A binder at this site has to deal with an exposed β-strand, nonpolar side chains and charges of both signs, all close together, so a charge placed beside a partner may also land beside one of its own kind. The target was a DUF3846 domain-containing protein from Stappiaceae, and the binder was a nanobody. All structures and binding effects described here, however reasonable they look, were computed and not measured.

Target sequence: MTNTSAYVTAFFYDSFSGAIADISLNRETYLEEIKQRIRCSLFDIVRIDDHHDIFLDDNGLTDGLHTIVYLKGFPNPLAGNLVIVGRDENGEIAEPRMNVEEIAAMLTVNRPVMDPEMITLEDPDLIGFSLSGFTIRIEKCAPVIVVDGEF

Starting nanobody: QVQLVESGGGSVQAGGSLRLSCAASGNTSDLRTMGWFRQGPGKEREGVASINRDGGNTYYTDSVKGRFTISQDNAKNTIYLQMNSLKPEDTAMYFCAGVDFRLYGPLRSSDFDYWGRGTQVTVSS

Predicted starting complex, target first:
Amino acid sequence: MTNTSAYVTAFFYDSFSGAIADISLNRETYLEEIKQRIRCSLFDIVRIDDHHDIFLDDNGLTDGLHTIVYLKGFPNPLAGNLVIVGRDENGEIAEPRMNVEEIAAMLTVNRPVMDPEMITLEDPDLIGFSLSGFTIRIEKCAPVIVVDGEF
Amino acid sequence: QVQLVESGGGSVQAGGSLRLSCAASGNTSDLRTMGWFRQGPGKEREGVASINRDGGNTYYTDSVKGRFTISQDNAKNTIYLQMNSLKPEDTAMYFCAGVDFRLYGPLRSSDFDYWGRGTQVTVSS
Repeated sequence: MTNTSAYVTAFFYDSFSGAIADISLNRETYLEEIKQRIRCSLFDIVRIDDHHDIFLDDNGLTDGLHTIVYLKGFPNPLAGNLVIVGRDENGEIAEPRMNVEEIAAMLTVNRPVMDPEMITLEDPDLIGFSLSGFTIRIEKCAPVIVVDGEF
Repeated sequence: QVQLVESGGGSVQAGGSLRLSCAASGNTSDLRTMGWFRQGPGKEREGVASINRDGGNTYYTDSVKGRFTISQDNAKNTIYLQMNSLKPEDTAMYFCAGVDFRLYGPLRSSDFDYWGRGTQVTVSS
């Protein structure tokens, strides 16, 4: 087993900002660091491929209207903060085999937006708008790549 | 703090069926995912099937899809592997395993913390 550094690169997606960044994890403590980043006591693992895993909060989909993320090839939505790590052939944490740009290209952020529906008052003695309801639409985009700490 | 005990192994002719059981005891609230691994002679241990205890999400390796079914009885803290249409290639020691997170996707043995002692399945041609 080759272990040339105490630290490995990983990727952090911040669900609030829709941004993703490189981060550095300590090989000995990375699970606790991941729990802090995703703000959970229990996590789920989604396996991207043989060498990359996503960690996420197991309760991230319990809220109502939510910004969600789809991973290419995975049918279920992901919610909350994500940490993506690399894995070696034995399943141990390792340097990822993709960079942050490649990871970002696999993700689609779906942000619900409430568009107000306004009725223009057409009375010649009255000028204004009345709110009649909301239409919900989904904005879809890739995560924005940023530097860690600039979310 | 968790013990896993497999049962139901044995010998069967090709095309036959067996049902494996894995009973969990101890502090079983920590078991979020349970599953089955197998190890044939001279081979590495491989994942066969898993089930997430809450929600019932399952995974199967390609070589057993359509033939094997994993199920659970949470009142008994037990999972089952129904193995139908058995082939000589299914001959292996079958291990029950458990871990405290939900897993979506293929199994790796390094993901699992709790292991049973195994039960032998032998399929004659």

Numbering runs sequentially along each chain and follows no antibody scheme. The starting design, which served as the first lead, bound mainly through CDR3. Its R102 and Y104 paired backbone to backbone with the target strand at I45 and R47, while F101 and L103 covered the target's I45. The binder's R108 and D111 faced the charged cluster of target R47, D53 and R87, and R32 in CDR1 reached target D58.

Trial 1 combined Y104K+S110I, and predicted affinity fell sharply. The binder's Y104 had rested against target D44, V46 and F74, and S110 had hydrogen-bonded to the backbone of target N90. The variant could not be placed reliably on the target. Losing the aromatic ring or the serine hydroxyl could have contributed, and the trial did not separate them.

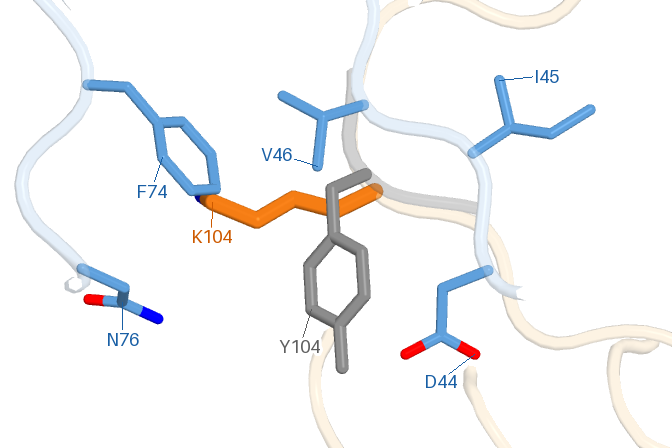
Y104K, with the variant laid onto the earlier design's pose near target D44, V46 and F74; the old side chain is gray, the new one orange and the target's residues blue. Dashes in these pictures mark polar contacts in a single prediction; the description keeps to bonds found in a majority of the models.

In trial 2, R108N gave a poorer predicted binder. The arginine had formed a salt bridge with target D53, hydrogen-bonded to the D50 backbone and lain against R47, R87 and G91, despite the nearby positive charges. The shorter, neutral asparagine only grazed R47, N90 and G91. The binder's D111 also now sat near target D53, an acid facing an acid.

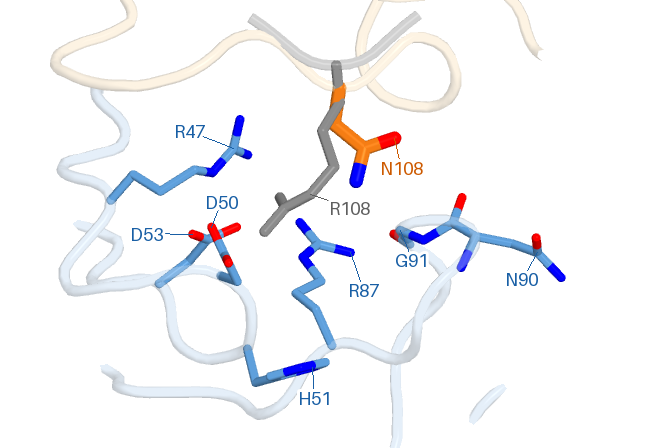
R108N beside target R47, D50, D53, R87 and G91.

Trial 3 tested R108Y, and predicted affinity fell. Tyrosine kept the contact with target R47 and G91 and the hydrogen bond to the D50 backbone, but lost the D53 salt bridge and the packing on R87. Bulk and hydrogen bonding apparently could not stand in for all that arginine supplied.

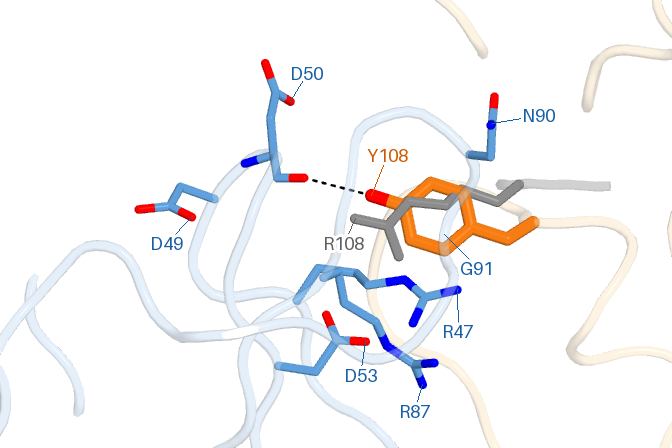
R108Y among target R47, D50, D53, R87 and G91.

Y104D, in trial 4, made a far poorer predicted binder. No dependable binding geometry emerged, so its new contacts are unknown. This single substitution removed the ring that had covered target V46 and F74 and put a short acid where it could face target D44. Lost nonpolar contact and charge repulsion are both plausible causes.

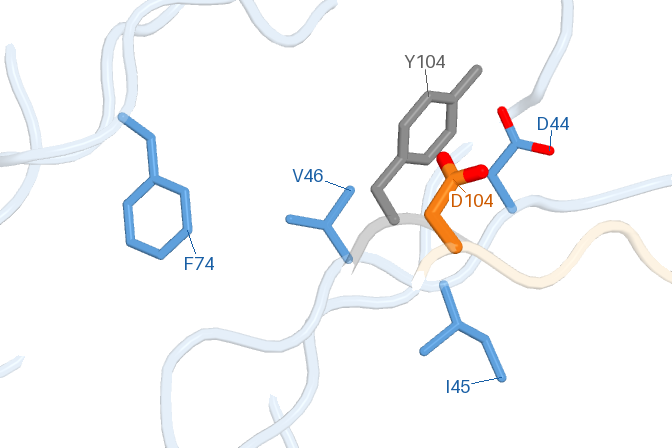
Y104D next to target D44, I45, V46 and F74.

Trial 5 introduced R108E, which lowered predicted affinity. An acid might seem suited to the target's R47 and R87, yet the glutamate merely brushed R47 and formed no salt bridge. Arginine's links to D53 and D50 were gone, suggesting that this position was better placed to use the cluster's negative charge than its positive ones.

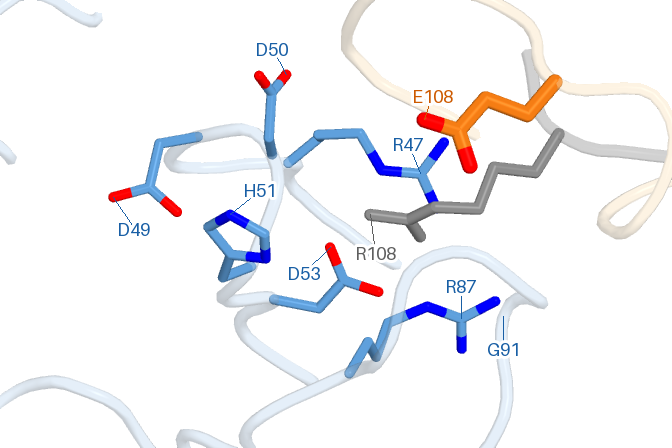
R108E near target R47, D50, D53 and R87.

With D111E in trial 6, predicted affinity rose. The aspartate had formed a salt bridge with target R47, and the glutamate, longer by one methylene, bridged both R47 and R87. It also came near target D53, but the added pairing apparently outweighed that repulsion. D111E was carried forward, and this design became the current lead.

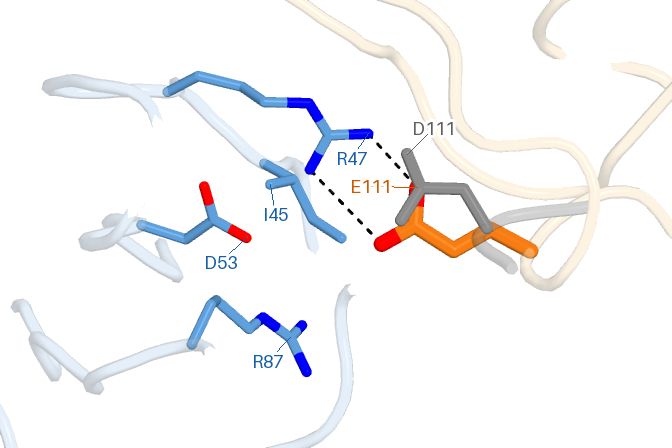
D111E beside target R47, D53 and R87.

Trial 7, R102H, left predicted affinity about the same. Histidine gave up arginine's salt bridge with target D44 and its packing on D58, but hydrogen-bonded to both acids and preserved the backbone pairing with I45. Polar contacts thus seemed able to replace the ion pair here. The current lead kept R102.

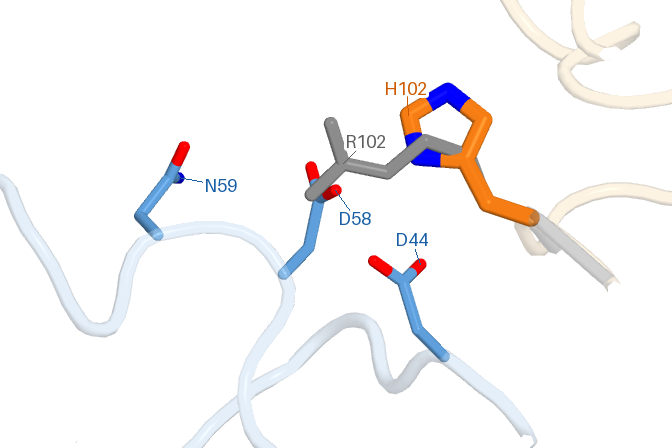
R102H with target D44, D58 and N59.

The R108K variant of trial 8 was a poorer predicted binder than the current lead. Lysine retained the salt bridge with target D53 and the contact with R47, and remained near the positive charges of R47 and R87, but it no longer lay against G91. Taken with the other replacements, this suggested that the position needed arginine's reach and broad, flat guanidinium group as well as its charge.

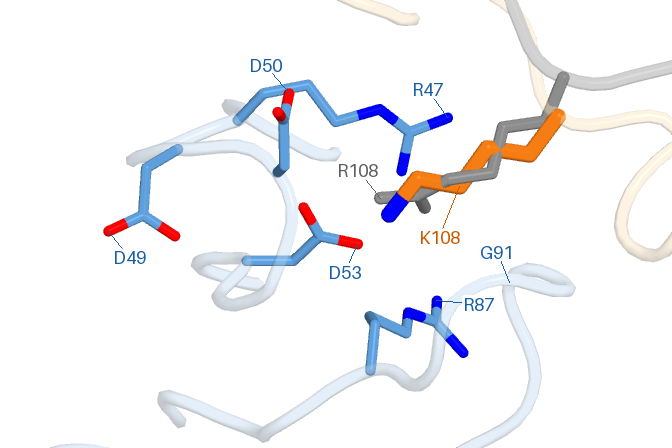
R108K among target R47, D53, R87 and G91.

Trial 9 paired L107N+R108Y, and predicted affinity dropped steeply. The binder's L107 had made only glancing contact with target R47, whereas R108 had held D53. The model found no convincing placement for the variant. R108Y alone had cost less, so L107N may have added harm, perhaps by disturbing the loop, although that earlier trial still carried D111.

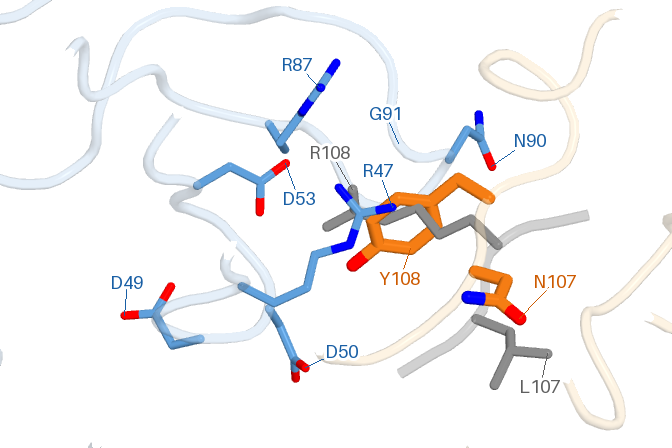
L107N+R108Y near target R47, D53, R87 and G91.

In trial 10, R32E produced a large fall in predicted affinity. This CDR1 arginine had formed a salt bridge with target D58, while the glutamate simply rested against L42. Reversing the charge removed an attraction and probably left an acid poorly suited to the surface around D44 and D58.

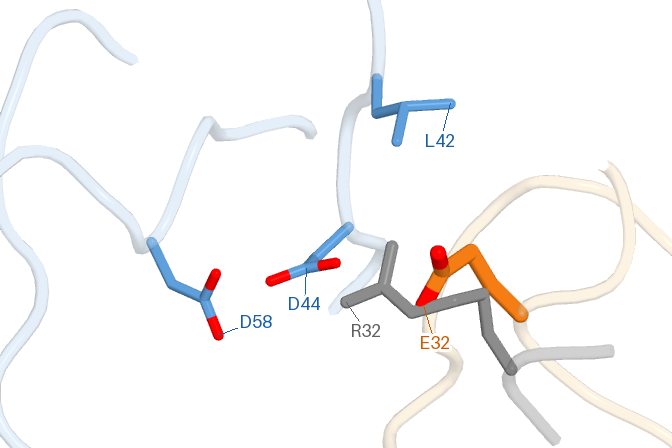
R32E facing target L42, D44 and D58.

F101Y+Y104H, tested in trial 11, yielded a much poorer predicted binder. The binder's F101 had covered target F43 and I45, and Y104 had covered V46 and F74. The variant's position on the target was too uncertain to assign contacts. Both substitutions kept a ring while making it more polar, which may suit these greasy surfaces badly, but neither was tested alone.

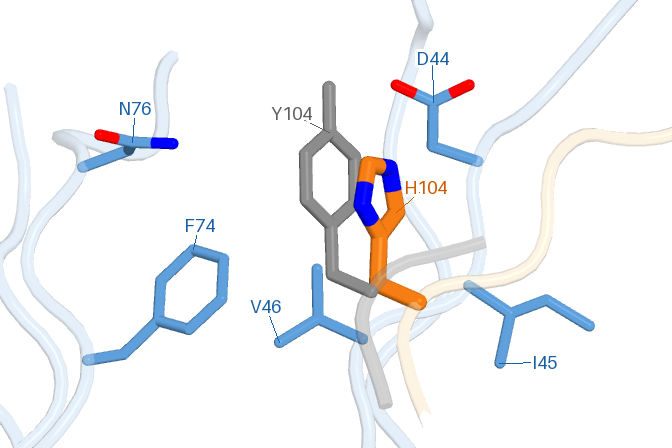
Y104H near target D44, I45, V46 and F74.

Trial 12 tried R32H, and predicted affinity fell a long way. Like glutamate, histidine touched target L42 and lost the salt bridge with D58. Because histidine is mostly neutral, repulsion alone could not account for both results at this position. The likelier shared cause was the loss of a long, positively charged side chain.

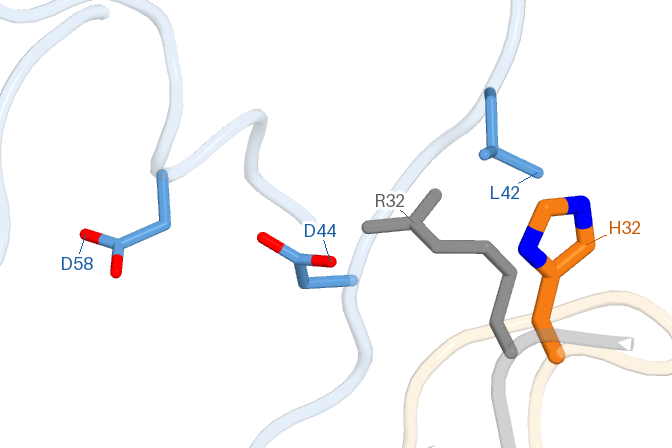
R32H facing target L42, D44 and D58.

Y104D+E111F made the variant of trial 13 a far poorer predicted binder. It lacked both the ring that had met target V46 and F74 and the acid that had bridged R47 and R87, and no trustworthy complex was obtained. Y104D had been very costly by itself, so the trial said little about phenylalanine at 111.

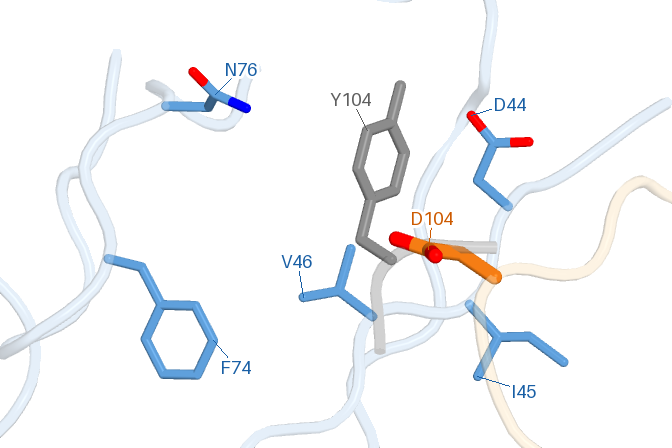
Y104D among target D44, I45, V46 and F74.

Trial 14 introduced G55R+D100N, and predicted affinity rose. G55, in CDR2, had made no consistent contact with the target. The arginine formed a salt bridge with target D58 and hydrogen-bonded to its backbone and to N59. Binder position 100 only skimmed target L42 before and after, though removing its charge may have helped near an acidic surface. The new contacts pointed toward G55R, but neither substitution was isolated. Both were carried into the current lead.

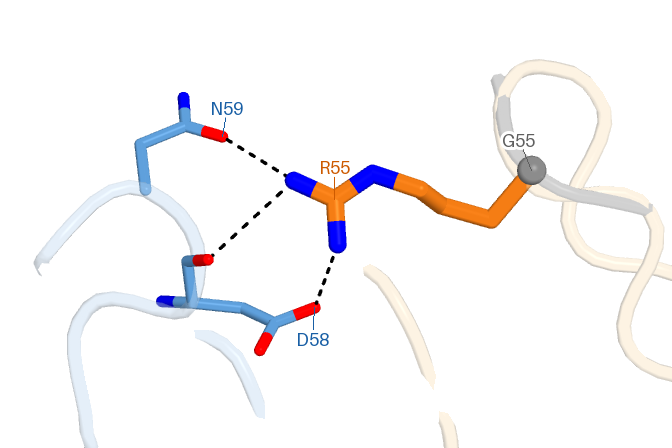
G55R with target D58 and N59.

In trial 15, L103F+E111G sent predicted affinity sharply down. The binder's L103 had fitted against target I45 and R47, and E111 had paired with R47 and R87. The variant had no well-defined bound arrangement. Glycine cannot make those salt bridges and phenylalanine might have crowded the strand, but their shares of the loss are unknown.

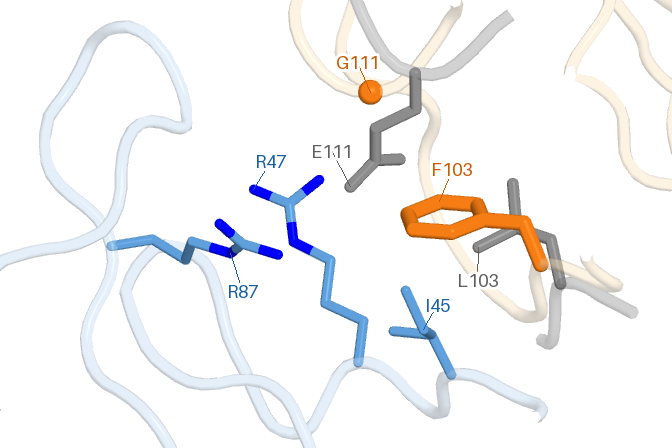
L103F+E111G near target I45, R47 and R87.

Trial 16 made N100H, with essentially no change in predicted affinity. Asparagine had scarcely reached target L42, and histidine made no persistent target contact, consistent with a position at the margin of the interface. The current lead kept N100.

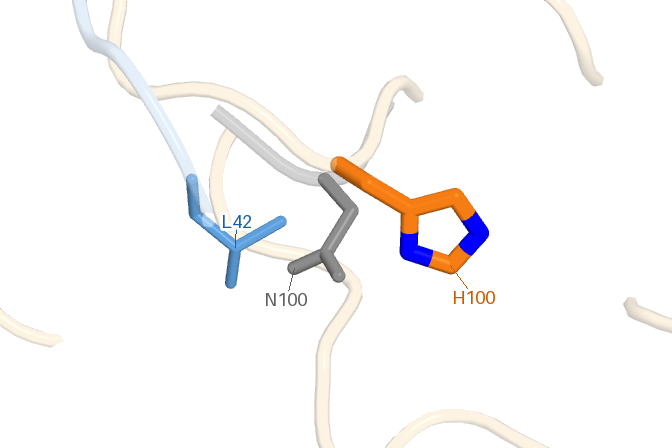
N100H near target L42.

The best design overall was that of trial 14, carrying G55R+D100N+D111E. It was a far better predicted binder than the start, with a confidently modelled interface. In that model the binder's R55 held target D58, Y104 also hydrogen-bonded to D58, and R32 lay against L42 and formed its salt bridge with D44.

Final nanobody: QVQLVESGGGSVQAGGSLRLSCAASGNTSDLRTMGWFRQGPGKEREGVASINRDRGNTYYTDSVKGRFTISQDNAKNTIYLQMNSLKPEDTAMYFCAGVNFRLYGPLRSSEFDYWGRGTQVTVSS

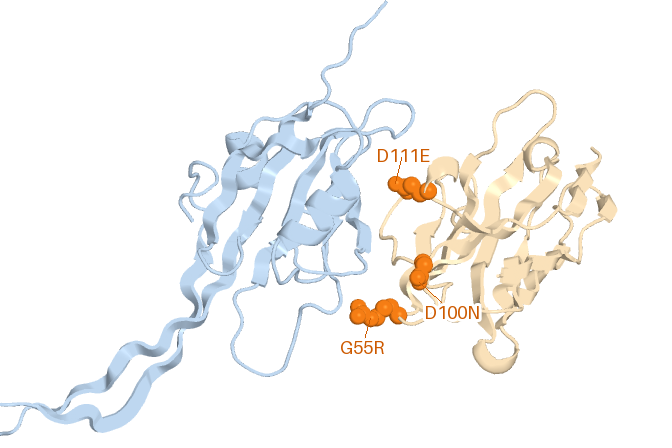
The whole final complex, with the target pale blue, the binder pale orange and the side chains that differ from the start shown as orange spheres.

For this target, the predictions favored a CDR3 that paired its backbone with I45 and R47 and covered the neighboring nonpolar surface. Binder F101 and L103 covered target I45, and Y104 covered V46 and F74. Tyrosine at 104 had the strongest support, since F101 and L103 were changed only in combinations.

Around that core, the predictions favored charges matched to particular partners. Target D44 and D58 suited arginine at binder 32 and probably at 55, with either arginine or histidine at 102. The mixed cluster suited arginine at binder 108, reaching D53, and glutamate at 111, long enough to engage both R47 and R87. Position 100 accepted asparagine or histidine. The predictions argued against an acid at 32, 104 or 108, against histidine at 32, and against asparagine, tyrosine or even lysine in place of R108.